The target is a polymerase nucleotidyl transferase domain-containing protein from Treponema, possibly just one domain of it.

Target sequence: MVELSKWGSIMINKEIFEIRDRFLEAVKPQKIILFGSYAKNSFTEDSDYDFYLIMPDDTKNVLHSAQKAYLSLIDMDTKPVDIVVNTAAVFEKRSKMPTLERLVAQDGVVIYE

Starting binder, an 83-residue minibinder: MPVEQVAEFAEEIYRAYRRRRRGVRVEIYRRDDTYVLIFRVRDRGGERRVDVLIIDEDPEGTVRIRFRTYDELLLRLLRRLLQ

This is the structural model for those sequences.
């Protein structure tokens, strides 16, 4: 199945899991989802990593969380990274609409929960 | 999105760059709900690059941070768009 092959490719990418671990240390997300070309196994050498960080609903400042997540990578020598952040309630609501969150829910790979 | 929070963020990034680079300059641009942070970096060989950080916040509070690296020519095009 194509899904199993996609997971296998992600499992051997050390960089994705190092980034995950940096996010976990810097912020306390409820869930981290890899999306975009790496989640769909359609990436090239020039592709960015795309991560959605789902924060607990009691998060006071989503922007601050995003800033801390970005800063956790500042001294890492890696490809460009796109970081998208919101709370679980907003992600759930938007995942039922034609939004980025629906694409992330449908095509993304959960790398932490 | 408070300009002061983005300015503090830019300051933290600047400090990280300064530890590793010979010359860094920072510019902050805002258009609607988007901030563009431009870091002009000079390495030890005198080579110039432009690192661009784009911060978006939508009405439901979703924040997206995108990082891109450009050469100096692309910077000229970017500045025309921000006018």
């Amino acid at each position: 199945m194509v899904e199993l092959s996609k997971w296998g490719s992600i499992m051997i990418n050390k960089e994705i899991f190092e980034i995950r671990d940096r996010f976990l240390e810097a912020v306390k997300p409820q869930k981290i989802i890899l999306f975009g070309s790496y989640a769909k196994n359609s990436f090239t050498e020039d592709s960015d990593y795309d991560f959605y960080l789902i924060m607990p609903d009691d998060t006071k400042n989503v922007l601050h969380s995003a800033q801390k997540a970005y800063l956790s990578l500042i001294d890492m020598d890696t490809k460009p990274v796109d970081i998208v952040v919101n709370t679980a309630a907003v992600f759930e609501k938007r995942s039922k609409m034609p939004t980025l969150e629906r694409l992330v829910a449908q095509d993304g790979v959960v790398i932490y929960e | 999105m408070p300009v002061e929070q983005v300015a503090e963020f830019a300051e933290e990034i600047y400090r990280a760059y300064r530890r590793r680079r010979r010359g860094v300059r920072v510019e902050i641009y805002r258009r609607d709900d988007t901030y563009v942070l431009i870091f002009r970096v000079r390495d030890r060989g005198g080579e110039r690059r432009v690192d661009v950080l784009i911060i978006d916040e939508d009405p439901e509070g979703t924040v997206r941070i995108r990082f891109r690296t450009y050469d100096e020519l692309l910077l000229r095009l970017l500045r025309r768009l921000l006018q």

The site combines a target helix bearing L63, A66, Q67, Y70 and L71 with an exposed strand, V81 to N86, and nearby K93 and R94. The binder lays its first helix against that helix and pairs its fourth strand with that strand. All structures and binding outcomes here come from computation, not measurement.

## Candidate 1

Is the I13D plus T62Y variant predicted to be better, worse or tied?

Result: Far worse. In the starting design, binder I13 rests on target Y70, and binder T62 hydrogen-bonds to target N86 and E101. The variant has no reliable pose. Either charge against the ring or bulk at 62 could be responsible.

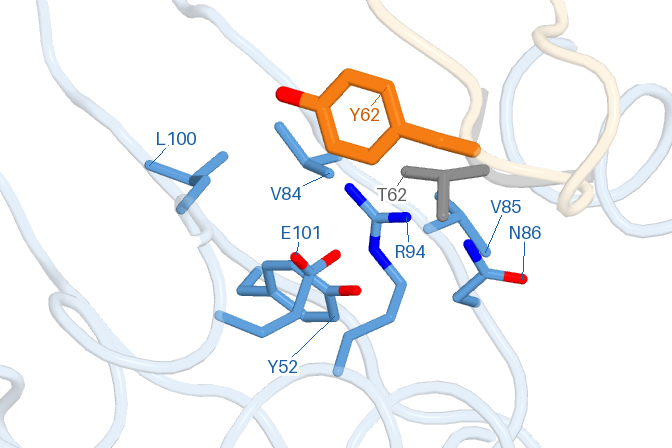
T62Y near target N86 and E101, with the old side chain gray, the new one orange and target residues blue. Only one of the repeated predictions is pictured each time, with dashes for its possible hydrogen bonds; the text follows the consensus of the predictions, so the two can differ.

## Candidate 2

What's the predicted verdict on E60Y with R64Y?

Result: Unfavourable, with weaker binding. The tyrosines give up salt bridges from binder E60 to target K93 and R94, and from binder R64 to target D82. Binder Y64 now meets target L63 and A66, suggesting the strand has slipped.

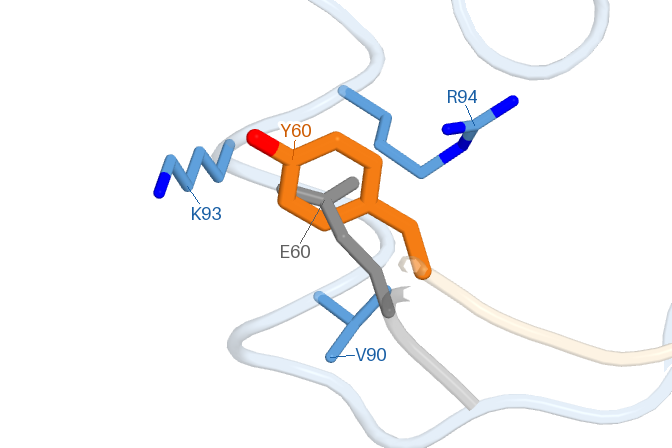
E60Y beside target V90, K93 and R94.

## Candidate 3

If we introduce T62L and V63M, should we expect improvement?

Result: No, expect a decline. Leucine cannot make threonine's side-chain hydrogen bonds, and methionine may overfill the spot where binder V63 meets target V62, L63 and A66. The pose is too uncertain to tell which matters.

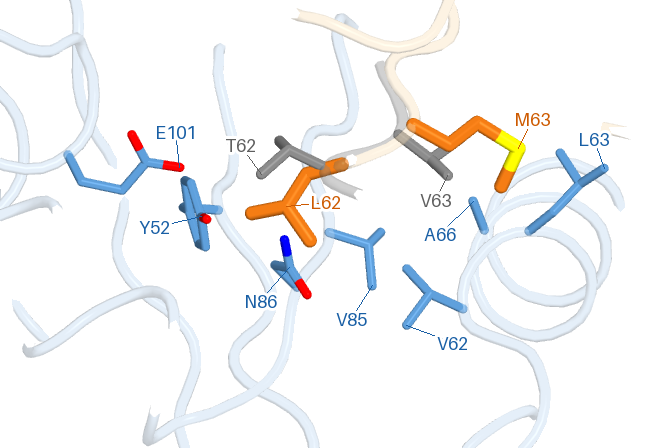
T62L and V63M laid onto the earlier design's pose, near target L63, A66 and N86.

## Candidate 4

Gain, loss or no change from T62H?

Result: A large predicted loss. This edit alone leaves the binder without a dependable pose. Histidine can hydrogen-bond, so threonine's compact, strand-favouring shape probably matters beside target N86.

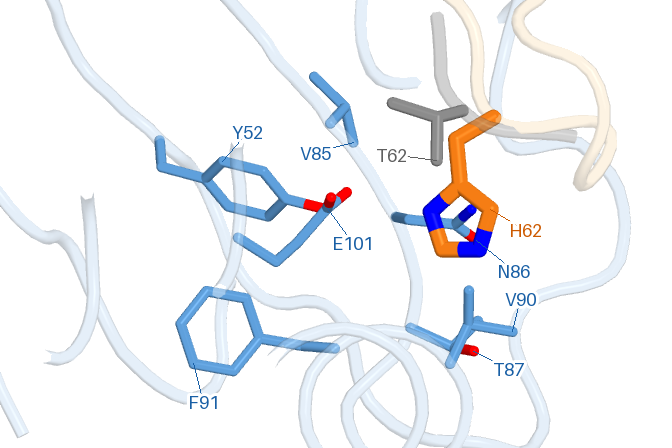
T62H laid onto the earlier design's pose, near target N86 and E101.

## Candidate 5

With E60R and F67L, does the modelled binder hold on as well as before?

Result: No, far less well, and its placement is uncertain. Arginine brings positive charge toward target K93 and R94, while leucine removes the ring that lay against target Y70. Repulsion is plausible, but neither edit is isolated.

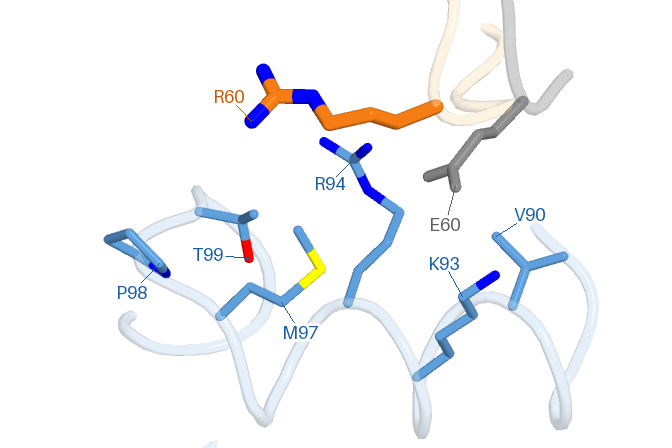
E60R near target K93 and R94.

## Candidate 6

Better, worse or a tie: what is predicted for L53R with V63I?

Result: Far worse, with no convincing pose. Binder L53 offered target Y70 a nonpolar surface, which arginine replaces with a charge. Isoleucine may also crowd the spot beside target A66.

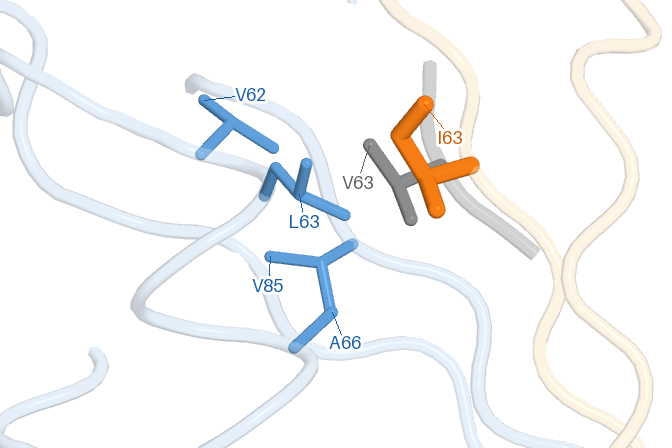
V63I among target V62, L63, A66 and V85.

## Candidate 7

What's the computed verdict on F9Q plus T62S?

Result: Strongly unfavourable. Binder F9 spanned target Q67, Y70 and L71, and glutamine lacks its broad nonpolar face. Serine keeps threonine's hydroxyl but drops its methyl. No trustworthy pose emerges, and either edit could be the cause.

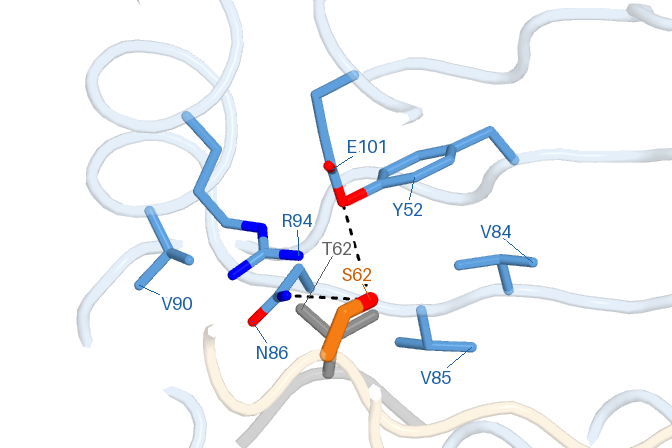
T62S near target N86 and E101.

## Candidate 8

Should we expect F67N to improve the binder?

Result: Yes, improvement is expected. Phenylalanine only packed against target Y70. Asparagine keeps that contact, adds target P80 and hydrogen-bonds to the backbone of target V81. A small polar residue seems to suit this exposed strand edge. This becomes the current lead.

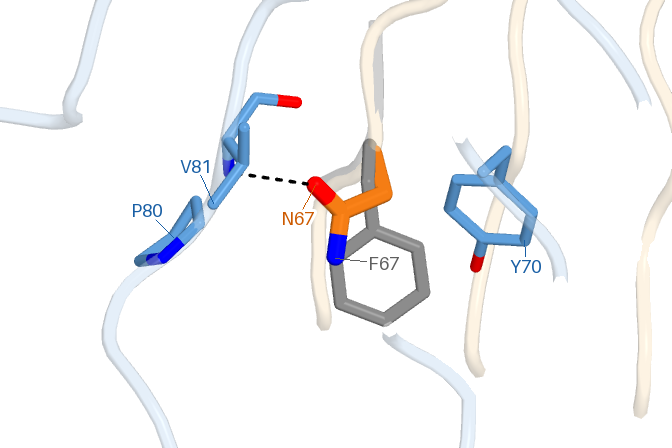
F67N beside target Y70, P80 and V81.

## Candidate 9

Do M1F and R68Q bring a predicted gain, loss or no change?

Result: Loss. Binder residue 1 touches target L63 either way, but glutamine at 68 forfeits arginine's salt bridges to target D48 and D82. The missing charge is the likelier cause, though it is not tested alone.

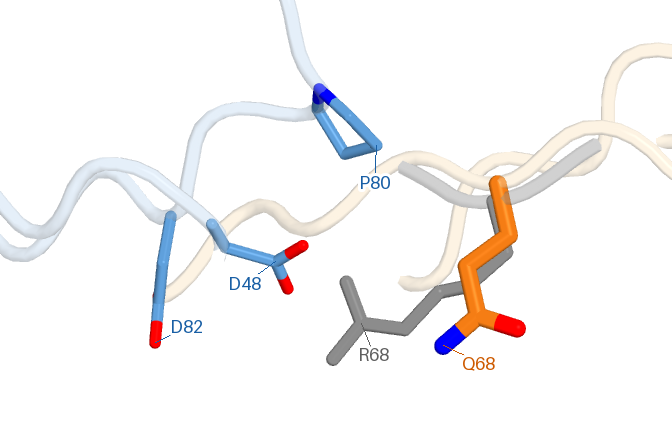
R68Q near target D48 and D82.

## Candidate 10

Is the I13F variant expected to hold the target as well as the current lead?

Result: No, it holds less well. The new ring reaches target Q67 and L71 as well as Y70, but binder F9 loses Y70 and L71, and binder Q5 loses its hydrogen bond to target Q67. The extra bulk appears to displace its neighbours.

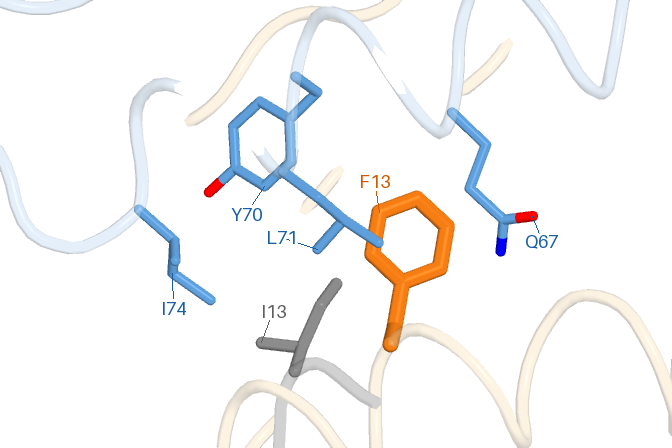
I13F against target Q67, Y70 and L71.

## Candidate 11

Is R20Q with R64E predicted to be better, worse or tied?

Result: Worse. Binder residue 20 only grazes the target either way. Glutamate at 64 still touches target V84, but puts like charge beside target D82, probably the main cost. Binder N67 also loses target P80 and V81.

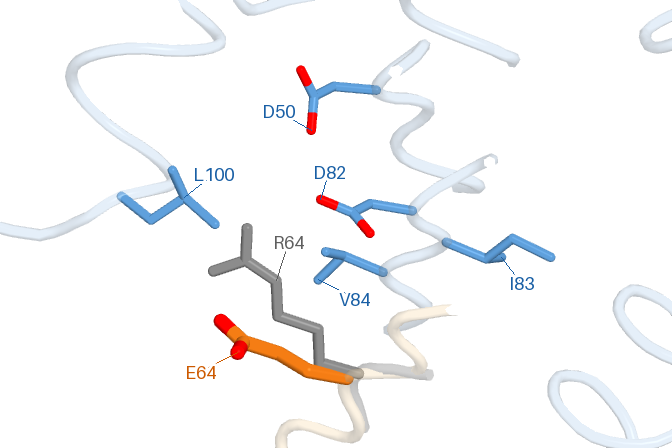
R64E near target D82 and V84.

## Candidate 12

What's the modelled verdict on N67D?

Result: Neutral, with binding about unchanged. Aspartate keeps the packing on target Y70 and P80 but lacks the hydrogen bond to target V81. That bond alone therefore seems not to explain asparagine's advantage, and size may count too. The current lead keeps N67.

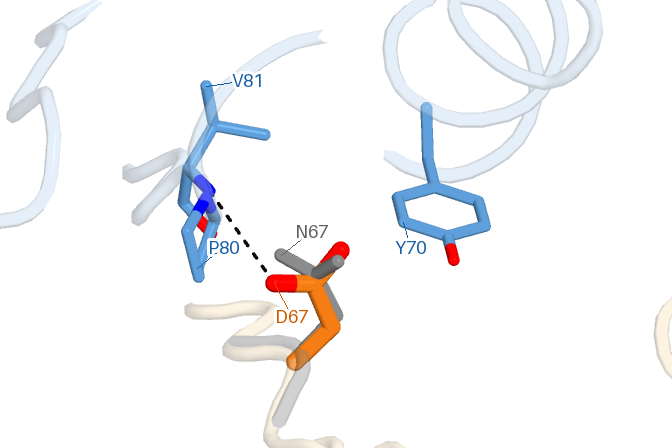
N67D beside target Y70, P80 and V81.

## Candidate 13

If we introduce E60K, should we expect improvement?

Result: No, expect a steep decline. Glutamate formed a salt bridge with target R94, whereas lysine hardly reaches the target, and binder N67 loses target P80 and V81. This single edit suggests that the basic patch wants an acid, consistent with the tyrosine and arginine variants.

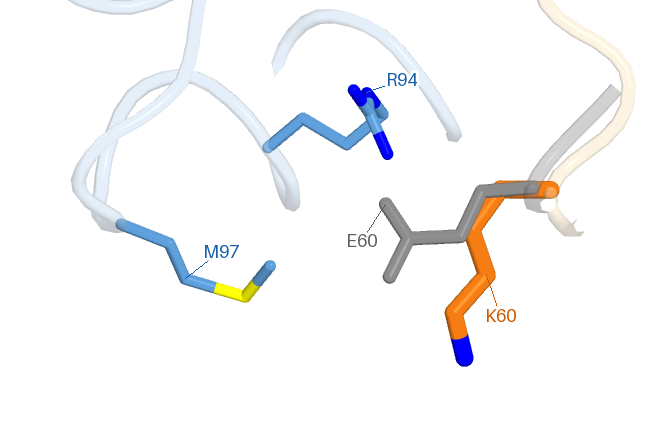
E60K near target R94 and M97.

## Candidate 14

Gain, loss or no change from R64V?

Result: A predicted loss. Valine preserves the packing on target V84 but cannot form a salt bridge with target D82. As with tyrosine and glutamate here, the absent positive charge is the likely problem.

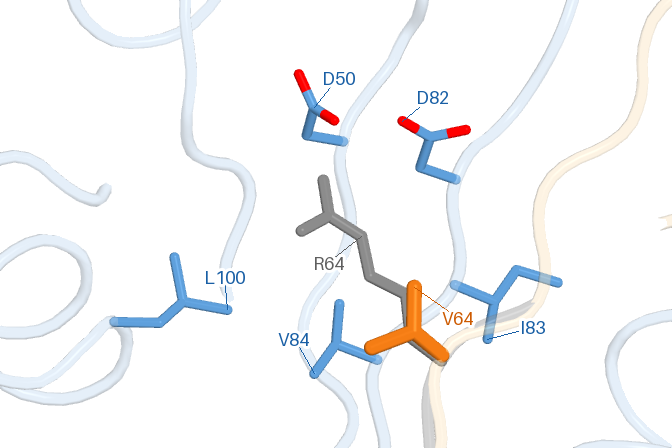
R64V near target D82 and V84.

## Candidate 15

With D56S and R66S, does the modelled binder hold on as well?

Result: Yes, and even better. Binder residue 56 makes no lasting target contact either way. Serine at 66 hydrogen-bonds to target D82, where arginine only packed. Binder N67 gains backbone pairing with target V81, although binder T62 loses its bond to target E101. Fuller strand pairing may explain the gain. Both edits enter the current lead.

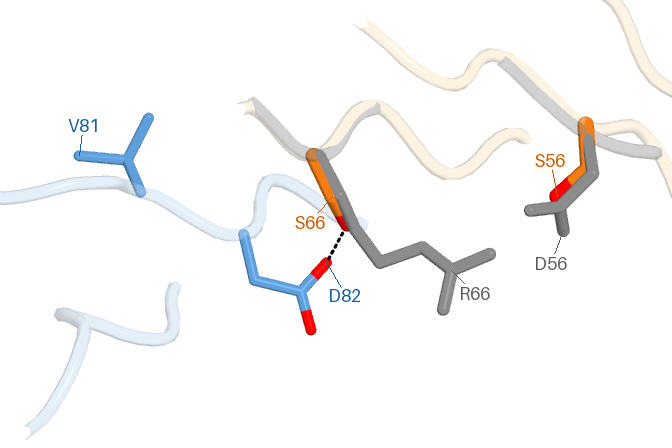
R66S and D56S, with target V81 and D82.

## Candidate 16

Better, worse or a tie: what is predicted for L53V with L75A?

Result: Better. Valine still touches target Y70, and binder residue 75 stays off the interface. Binder I55 now reaches target L63 and Q67, while binder S66 trades its hydrogen bond to target D82 for packing. The smaller side chains may let the binder settle closer. Both edits are carried forward.

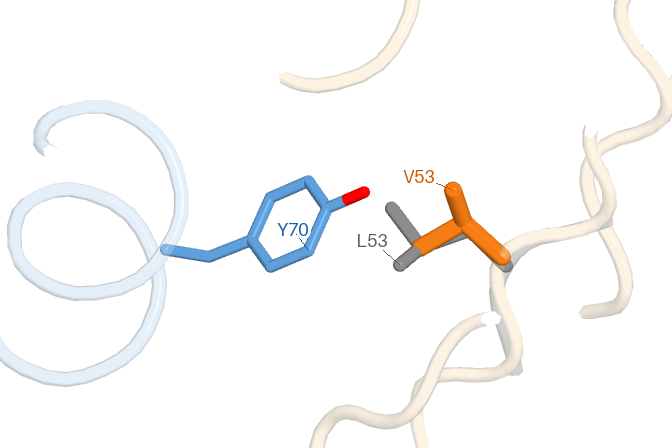
L53V beside target Y70.

## Candidate 17

What's the predicted verdict on Y17L plus V50I?

Result: Neutral. Binder Y17 only brushed target I74, and neither new residue keeps a target contact. Binder N67 loses a hydrogen bond to target Y70 at no evident cost. Neither edit is kept.

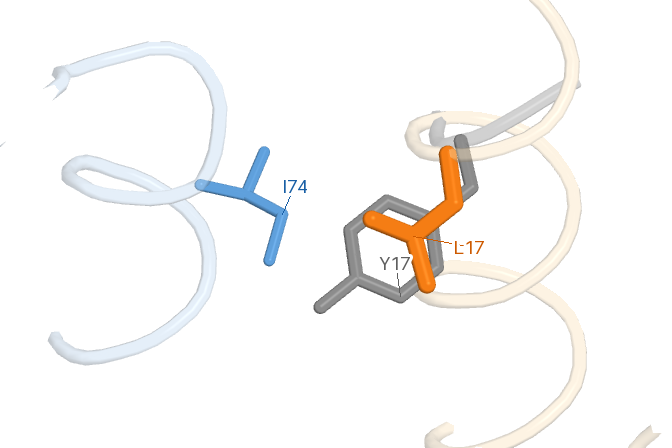
Y17L near target I74.

## Candidate 18

Should we expect P2E and V26L to improve the binder?

Result: No, expect no meaningful change. Glutamate gives up proline's faint touch on target L63, and binder residue 26 stays clear of the target. Both positions seem peripheral, and the current lead stands.

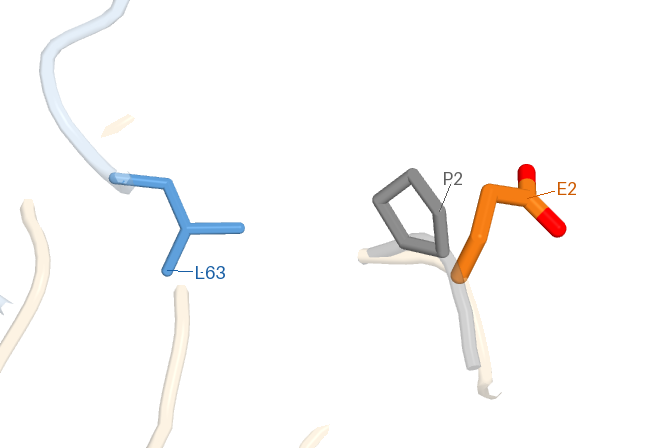
P2E near target L63.

## Candidate 19

Gain, loss or no change from S66A with N67W?

Result: A large predicted loss. Alanine scarcely touches target D82. Tryptophan packs on target Y70, L73, P80 and V81, but asparagine's hydrogen bonds and backbone pairing disappear, as does binder I55's packing. New polar contacts elsewhere do not compensate. The large ring may pry the strands apart, though alanine could contribute.

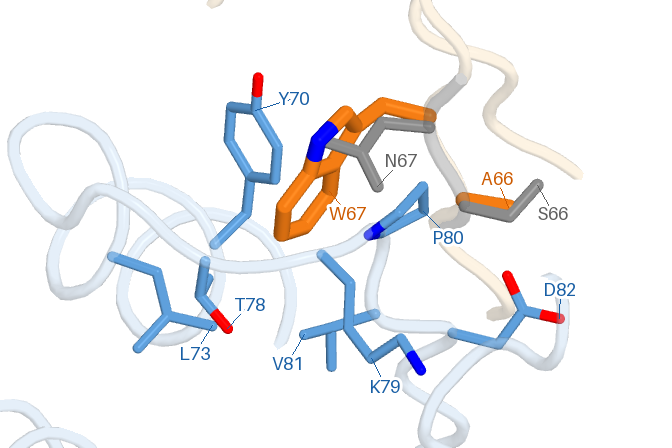
N67W and S66A near target Y70, P80, V81 and D82.

## What this target wants

The best design is candidate 16, carrying L53V, D56S, R66S, F67N and L75A. It is predicted to bind far better than the start, with a confidently modelled interface.

Final sequence: MPVEQVAEFAEEIYRAYRRRRRGVRVEIYRRDDTYVLIFRVRDRGGERRVDVVIISEDPEGTVRISNRTYDELLARLLRRLLQ

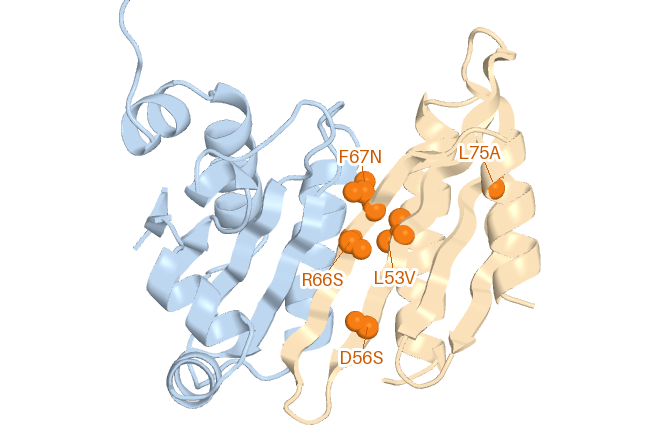
The final complex, with the target pale blue, the binder pale orange and side chains that differ from the start as orange spheres.

The predictions favor a binder strand that pairs with target V81, I83 and V85 through binder positions 67, 65 and 63. Along it, they favor threonine at 62 beside target N86, nonpolar V63 and I65 against the target helix, and a small polar residue at 67. Serine at 66 is favored as part of a paired edit.

They also favor complementary charges: glutamate at binder 60 facing target K93 and R94, and arginine at binder 64 facing target D82. Binder R68 may be worth keeping, although it has no steady contact in the final model. Against the target helix, the favored design uses nonpolar binder F9, I13, V53 and I55.

The predictions argue against reversing the charge at binder 60 or removing it at 64, and against bulky rings at 13, 62 and probably 67. Added contacts tend not to pay when they disturb neighbouring packing or the strand pairing.